A phenylalanine juts from a helix of our target, a tail assembly chaperone from Pseudomonadota, offering an aromatic ring amid charged neighbors. The binder is an antibody Fv. Every structure and binding verdict here comes from prediction rather than experiment.

Target: MFKLDFSDTYPWPVEVALIDDKGKTKKTRFVAVFRRLNRHEVESLLDETKSGEIDDAEFCRRVVEDWKEVIDADGNPLQFSPQNLDAVIEIVPVAGCIVRSWFDSIAEGARKN

Starting design: VH: QVQLVQSGAEVKKPGSSVKVSCKSSGGSINAYQVSWVRQAPGQGLDWMGGILPIFDYTAYAQKFQGRVTISADIFSNTAYMELNSLTSEDTAVYFCARDSDTPGSMALAVWGQGTTVTVSS VL: QSALTQPPAVSGTPGQRVTISCSGSDSKIGDGEVNWYQQFPGTAPKLLIYSDDERPSVVPDRFSGSKSGTSASLAISGLQSEDEAEYYCAAANSLRRLYVFGGGTQLTVL

Predicted starting complex, target first:
């Protein structure tokens, strides 16, 4: 019997380019824990994106299950939750950075040995 | 090193279609976005669309939506762009380009030599 | 219409520093990846800058890119006569896999 395992995840670095107080780009990173989607799930996600049914934020909610190396302003770890994900992806351009990194992660799998 | 070699120049009549090929050597196109970019005489670069072959995912600039079809054949390692209902305004050099190996980048790192399409009566 | 605005022409003399601006919206430049291309007449474009400010190893370090708010800039220091070319900014949208070019800037070296 073939079983889809939605608990299959993988860590992937996300580089975020934020605009600092002087209007200059500052690059930082965290580690997203992405769901391992099967082919049908990827095709469905991409079709919904192409049709305009989902935006960056909803894309992130679909693919991000956890994270590492996310800290708050005080330097304390920010725990993953749906609420904290929503807050983080509202920071321009974080949602776009996550989406870009996700595409890299699925392309890397196809490019590897 | 990756190279993109395009099909030869074409002369077309208004109302017809053109299909330009873009063959990759030195690397597969399967996991990379291949874009098509045109440049009319004396004009700037105009992104038409692209394909990510592994998922058969196409994206088109709104200006070309409905007239352009971009496809790929991973076994021949070749991408295609077909433009329908040609007018004299479609006279241009058509480039294919593949995105970068660099993570997080959609930059067009590898370019074909260009294909001149002339539409005249 | 180009969603990215560049000056149609800039000029400089050998040895000087010139900048080429690229203006857009939050959704194009702020949220997107900005790239820069160089094109000589009769040739394909060549990638100069990717990921806003990164250079391919083959591109001299006198070319630099930056992004600030809804604007991006290409700077060329130590200007040389062979830098006379057309320069394009571009912005990429990751979600839709869409791309847009600026209108281009002709650089003349006097």
């Amino acid at each position: 019997m073939f079983k889809l395992d939605f608990s299959d995840t993988y860590p992937w670095p996300v580089e975020v380019a934020l605009i600092d107080d002087k209007g200059k780009t500052k690059k930082t990173r965290f580690v997203a824990v992405f769901r391992r989607l099967n082919r049908h799930e990827v095709e469905s996600l991409l079709d919904e994106t192409k049709s305009g049914e989902i935006d960056d934020a909803e894309f992130c909610r679909r693919v991000v299950e956890d994270w590492k190396e996310v800290i708050d302003a005080d330097g304390n770890p920010l725990q993953f939750s749906p609420q904290n994900l929503d807050a983080v992806i509202e920071i321009v351009p974080v949602a776009g950075c996550i989406v870009r990194s996700w595409f890299d992660s699925i392309a890397e799998g196809a490019r590897k040995n | 090193q990756v190279q993109l070699v395009q099909s030869g120049a074409e002369v077309k009549k208004p109302g017809s279609s053109v299909k330009v090929s873009c063959k990759s050597s030195g690397g597969s196109i399967n996991a990379y976005q291949v874009s098509w970019v045109r440049q009319a005489p004396g004009q700037g670069l105009d992104w038409m669309g692209g394909i990510l072959p592994i998922f058969d995912y196409t994206a088109y600039a709104q200006k070309f939506q409905g007239r352009v079809t971009i496809s790929a054949d991973i076994f021949s390692n070749t991408a295609y762009m077909e433009l329908n209902s040609l007018t004299s305004e479609d006279t241009a050099v058509y480039f294919c380009a593949r995105d970068s190996d660099t993570p997080g980048s959609m930059a067009l790192a590898v370019w074909g030599q260009g294909t001149t399409v002339t539409v005249s009566s | 219409q180009s969603a990215l605005t560049q000056p149609p022409a800039v000029s400089g003399t050998p040895g000087q520093r010139v900048t080429i601006s690229c203006s857009g919206s939050d959704s194009k430049i702020g949220d997107g990846e900005v790239n820069w291309y160089q094109q000589f007449p009769g040739t394909a474009p060549k990638l100069l800058i990717y990921s806003d400010d990164e250079r391919p190893s083959v591109v001299p370090d006198r070319f630099s890119g930056s992004k600030s708010g809804t604007s991006a800039s290409l700077a060329i220091s130590g200007l040389q006569s062979e830098d006379e070319a057309e320069y394009y900014c571009a912005a990429a949208n990751s979600l839709r896999r869409l791309y847009v070019f600026g209108g281009g800037t002709q650089l003349t070296v006097l």

Numbering runs sequentially along each chain. That phenylalanine is target F103, and nearby helices carry target L46, K50, R100 and R111, while K27 lies on a strand. Each mutant is built from and compared with the reference, the best design so far, initially the starting one.

Problem: What do light-chain E33W in CDR-L1 and L95Y in CDR-L3 do?

Solution: Predicted binding is about unchanged, so the reference stays. Light-chain E33 only grazes target R100, whereas tryptophan packs against R100 and E15. The tyrosine keeps leucine's contacts with target T49, D55, D56, F59 and V99 and hydrogen-bonds to the I54 backbone. Heavy-chain T58, however, loses its backbone hydrogen bond to target K50, perhaps offsetting the gains.

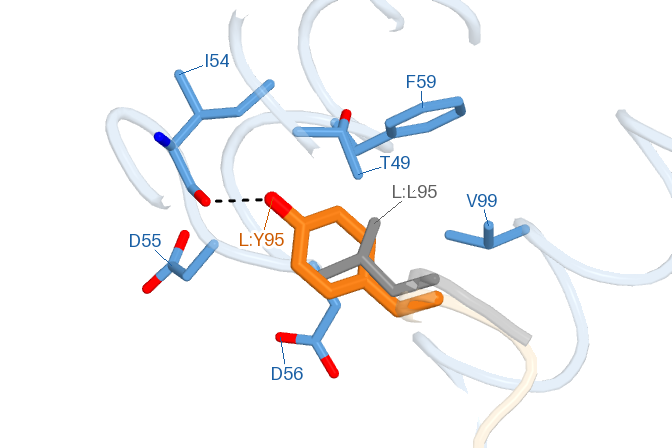
Light-chain L95Y near target I54 and F59, with the old side chain gray, the new orange and target residues blue. Throughout, dashed lines are the polar contacts of just the one model drawn; the discussion ignores those that don't recur across predictions.

Problem: How does light-chain S94K, in CDR-L3, fare?

Solution: The mutant is a poorer predicted binder and is dropped. Serine packs against target R100; with lysine, no reliable pose emerges. A long positive side chain beside arginine plausibly brings repulsion and crowding.

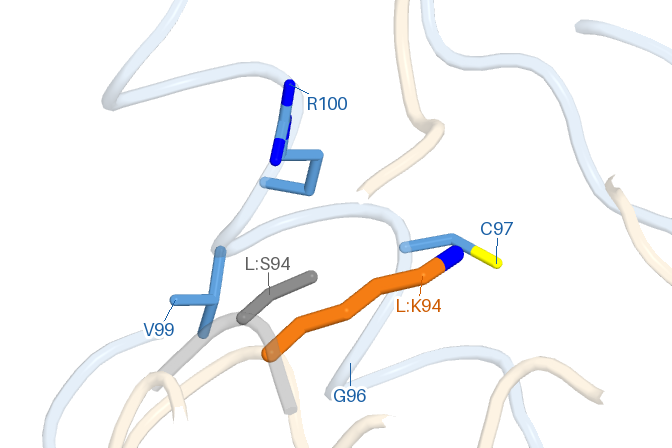
Light-chain S94K beside target V99 and R100.

Problem: What about heavy-chain L52D in CDR-H2 with light-chain S51T in CDR-L2?

Solution: The pair is predicted to weaken binding greatly and is discarded. The leucine rests on target F103, and the serine makes a backbone hydrogen bond with target K27. The mutant cannot be placed confidently. Burying a charge against an aromatic ring seems costly, though the threonine may contribute.

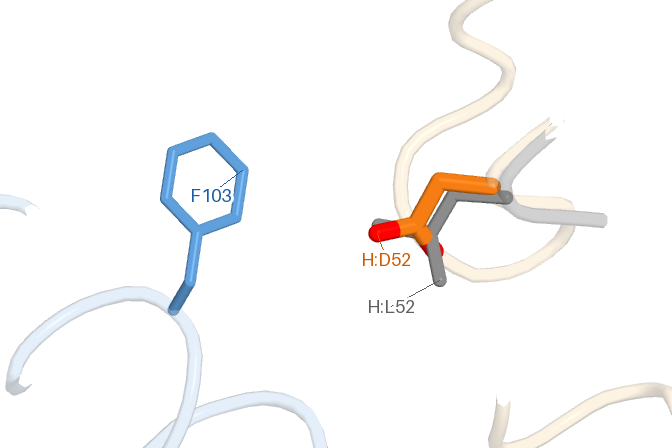
Heavy-chain L52D by target F103, overlaid on the reference pose.

Problem: Suppose we combine heavy-chain T58K in CDR-H2 and P103Y in CDR-H3?

Solution: We expect a much weaker binder and keep the reference. The threonine hydrogen-bonds to target K50, the proline brushes target D104, and the mutant's pose is uncertain. Lysine could repel K50, while exchanging rigid proline for bulky tyrosine could reshape the loop.

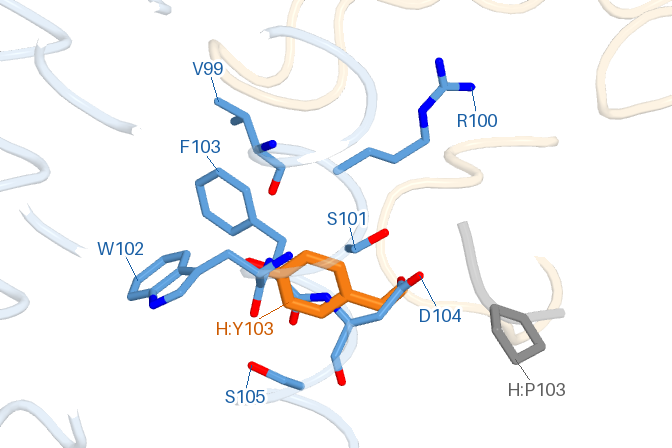
Heavy-chain P103Y near target R100, F103 and D104, overlaid on the reference pose.

Problem: What follows from heavy-chain F55W in CDR-H2 plus light-chain S94A?

Solution: Together they are predicted to impair binding severely, and neither is kept. The phenylalanine packs on hydrophobic target V42, L46 and I106, and the serine on R100. No dependable pose remains. Tryptophan may be too large for that patch, but losing serine's hydroxyl could also matter.

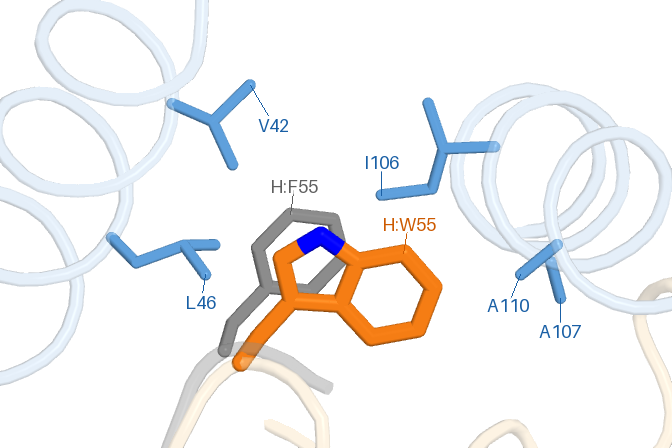
Heavy-chain F55W near target V42, L46 and I106, overlaid on the reference pose.

Problem: How does light-chain L95Y behave alone?

Solution: It gives a poorer predicted binder and is set aside. Leucine nestles against target residues including F59 and V99, but the tyrosine mutant has no trustworthy pose. Since tyrosine fits when accompanied by light-chain E33W, that tryptophan may compensate for a less comfortable fit here.

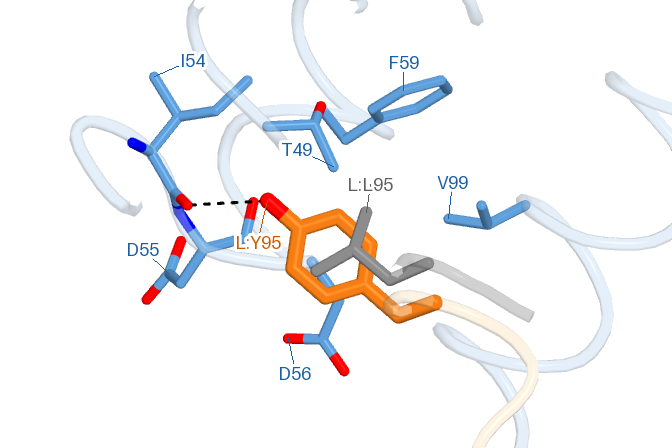
Light-chain L95Y among target T49, F59 and V99.

Problem: What happens with heavy-chain A31G, in CDR-H1?

Solution: The replacement is predicted to improve binding, and this mutant becomes the reference. Alanine packs on target A107, A110 and R111; glycine retains only the backbone hydrogen bond to R111. The contacts do not explain the gain, though removing the methyl might let the loop settle more comfortably.

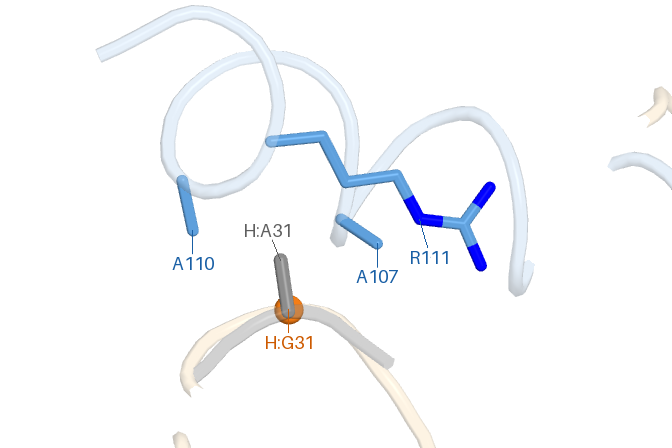
Heavy-chain A31G facing target A107, A110 and R111.

Problem: Where do heavy-chain Y57R in CDR-H2 and S100T in CDR-H3 lead?

Solution: They yield a far poorer predicted binder and are dropped. The tyrosine lies against target L46 and K50, while the serine just reaches target R111. The mutant's placement is unreliable. Arginine gives up a flat ring and brings positive charge near K50, a possible cause, although threonine is not excluded.

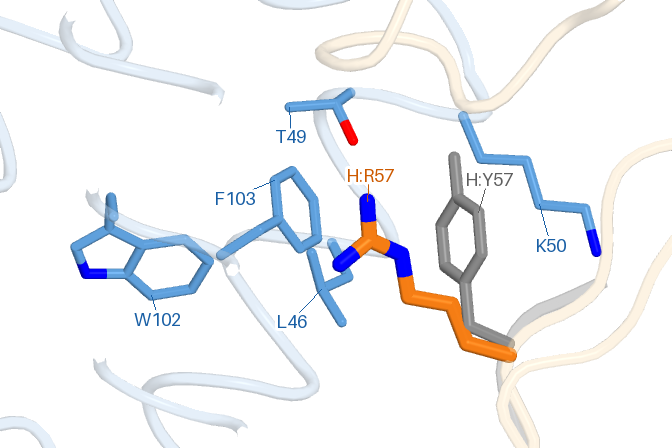
Heavy-chain Y57R near target L46 and K50, overlaid on the reference pose.

Problem: And heavy-chain Y57K with light-chain R97K in CDR-L3?

Solution: This mutant is expected to be a much weaker binder, so the reference stands. With no credible pose, we can only infer that lysine poorly replaces the ring on target L46 and K50, or arginine's flat guanidinium group on target F103.

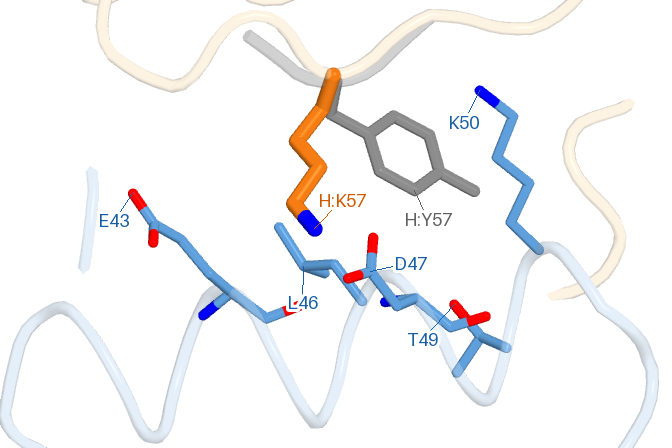
Heavy-chain Y57K near target L46 and K50, overlaid on the reference pose.

Problem: What does heavy-chain F55R do by itself?

Solution: It is predicted to weaken binding sharply and is rejected. In this reference, phenylalanine contacts target R39 as well as V42, L46 and I106. Arginine leaves the pose unresolved, probably because it puts charge on a hydrophobic patch beside another arginine.

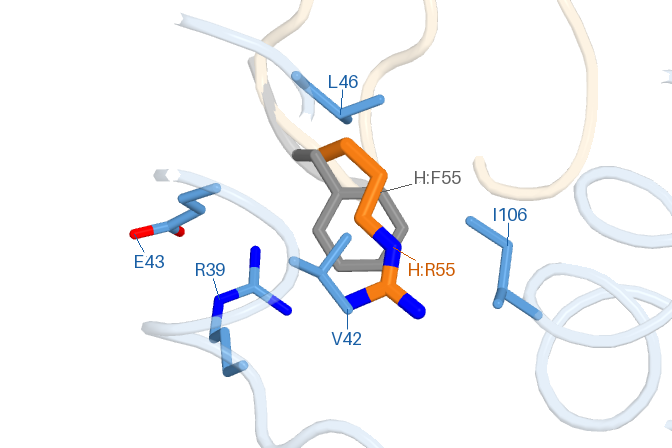
Heavy-chain F55R near target R39, V42 and I106, overlaid on the reference pose.

Problem: What if heavy-chain F55K accompanies Y57D?

Solution: The result is a far poorer predicted binder, and we keep neither. Both rings flanking target L46 are gone, and no convincing pose appears. Aspartate might have paired with target K50, yet mutants with either charge at heavy-chain 57 fare badly, suggesting that aromatic packing matters more.

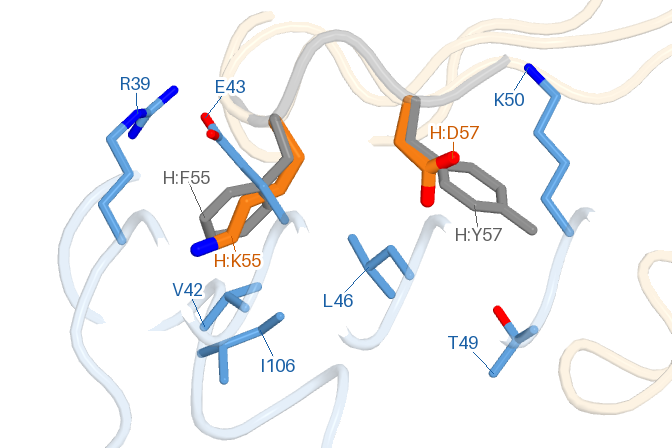
Heavy-chain F55K and Y57D around target V42, L46 and K50, overlaid on the reference pose.

Problem: How do light-chain G30S in CDR-L1 and R96K in CDR-L3 compare?

Solution: Predicted binding hardly moves, and the reference remains. Glycine skims target P93, and serine skims V92 too. Arginine's hydrogen bond to the target T49 backbone gives way to a faint lysine contact, so that bond appears dispensable here.

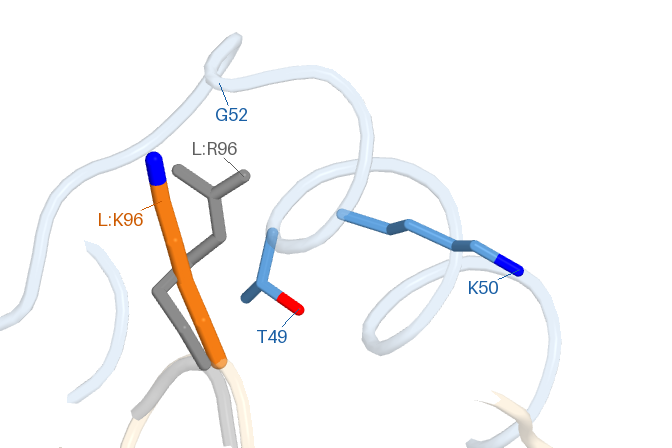
Light-chain R96K beside target T49 and K50.

Problem: What comes of heavy-chain Y32F in CDR-H1 with S105T in CDR-H3?

Solution: The mutant is expected to be a much stronger binder and becomes the reference. Phenylalanine packs on target R111 as tyrosine does, without the hydroxyl. Threonine brushes target R100, where serine has no steady contact. Meanwhile, light-chain E33 gains packing and a salt bridge with R100, and light-chain S94 a hydrogen bond to it. Better engagement of this arginine may explain the gain, but neither replacement can claim it alone.

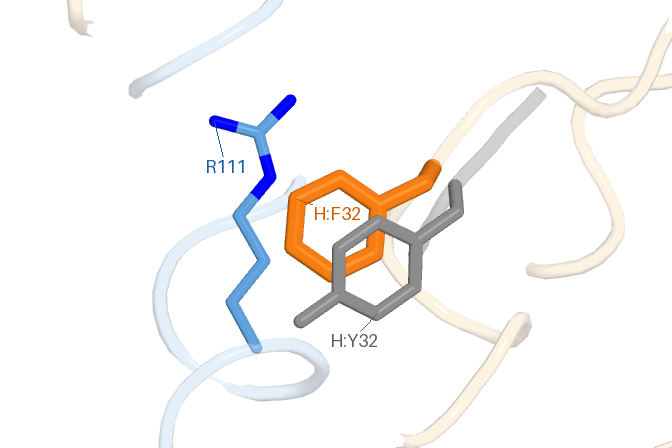
Heavy-chain Y32F against target R111.

Problem: What about heavy-chain G31A with light-chain E54D in CDR-L2?

Solution: The combination is predicted to impair binding greatly and is discarded. Alanine keeps the backbone hydrogen bond to target R111 and adds packing on A107 and R111; aspartate preserves glutamate's salt bridge with target K27. However, heavy-chain N30 loses its contact with target A110, and heavy-chain F55 with R39. The methyl may nudge these loops away, though the shorter acid could also pull on the interface.

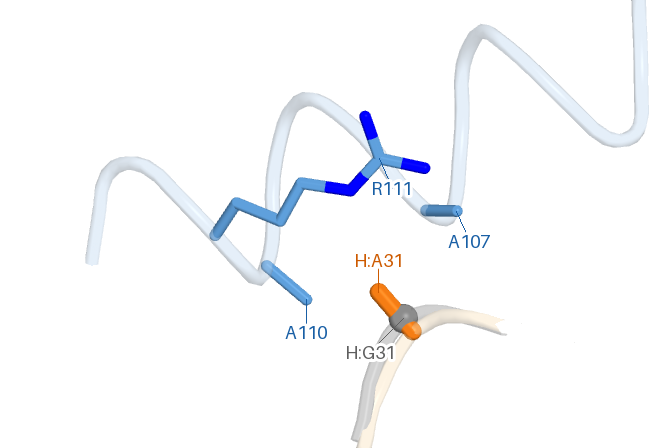
Heavy-chain G31A facing target A107, A110 and R111.

Problem: What results from heavy-chain I54W in CDR-H2 and G104F in CDR-H3?

Solution: They are predicted to strengthen binding, giving a new reference. Tryptophan keeps isoleucine's backbone hydrogen bond to target R39 and packing on A110, adding contact with A107 and a hydrogen bond to the I106 backbone. Phenylalanine loses glycine's backbone bond to target R100, keeps the one to D104, and reaches strand residues P13, V14, E15 and R29. Light-chain S51 also regains its backbone bond to target K27. Either ring may help by covering more surface.

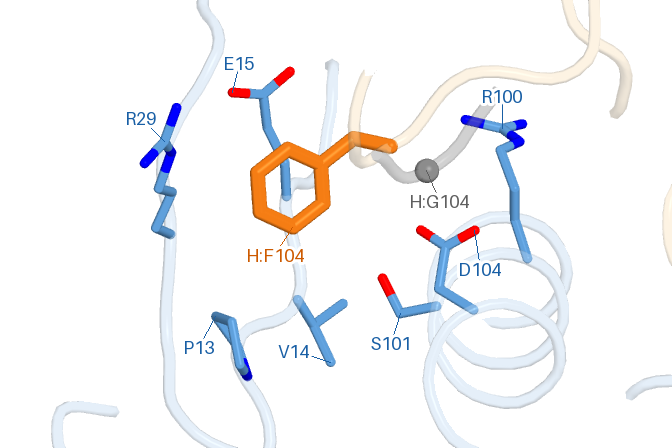
Heavy-chain G104F near target P13, V14, E15 and R29.

Problem: What do light-chain E54D and R96K do together?

Solution: This is a much poorer predicted binder, and the reference holds. The pose changes: aspartate forms salt bridges with target K22 and K24 instead of glutamate's partner K27, and lysine loses arginine's bond to the T49 backbone, with no steady contact left. Since R96K is tolerated in an earlier pairing, suspicion falls on the shorter acid, though it is never tested alone.

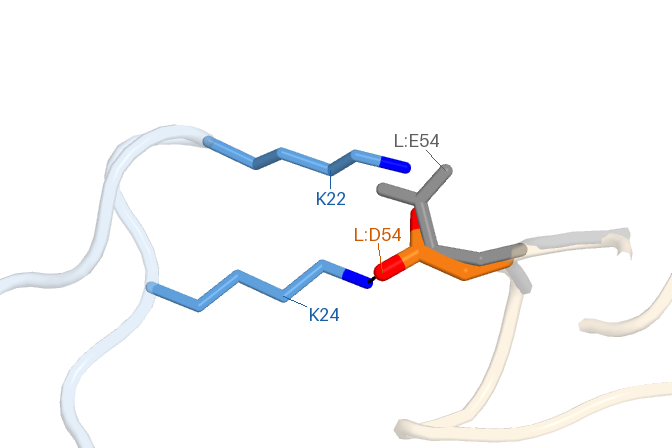
Light-chain E54D near target K22 and K24, with the reference overlaid on the mutant's pose.

The best design carries heavy-chain A31G, Y32F, I54W, G104F and S105T, with the light chain unchanged. It is a far better predicted binder than the starting design, with a confidently modelled interface.

Final design: VH: QVQLVQSGAEVKKPGSSVKVSCKSSGGSINGFQVSWVRQAPGQGLDWMGGILPWFDYTAYAQKFQGRVTISADIFSNTAYMELNSLTSEDTAVYFCARDSDTPFTMALAVWGQGTTVTVSS VL: QSALTQPPAVSGTPGQRVTISCSGSDSKIGDGEVNWYQQFPGTAPKLLIYSDDERPSVVPDRFSGSKSGTSASLAISGLQSEDEAEYYCAAANSLRRLYVFGGGTQLTVL

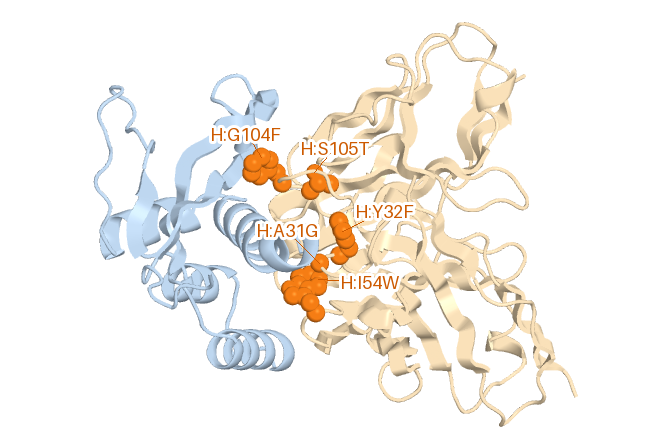
The final complex, with the target pale blue, the binder pale orange and side chains differing from the start as orange spheres.

What, then, does this target want? The predictions favor hydrophobic cover for its helices: heavy-chain L52 on target F103, heavy-chain F55 and Y57 along the V42 to K50 stretch, and light-chain L95 against target F59 and V99. They favor glycine at heavy-chain 31 beside target R111, and support the heavy-chain pairs F32 with T105 and W54 with F104, the latter extending aromatic contact to target A107 and the strands.

The target's basic residues are met by acids and small polar groups: light-chain E33 and S94 at R100, light-chain D53 and E54 at K27, and heavy-chain T58 at K50. The clearest things to avoid are arginine at heavy-chain 55, lysine at light-chain 94 and a lone tyrosine at light-chain 95. Paired replacements also caution against charge at heavy-chain 52, 57 or 58, and against shortening light-chain E54.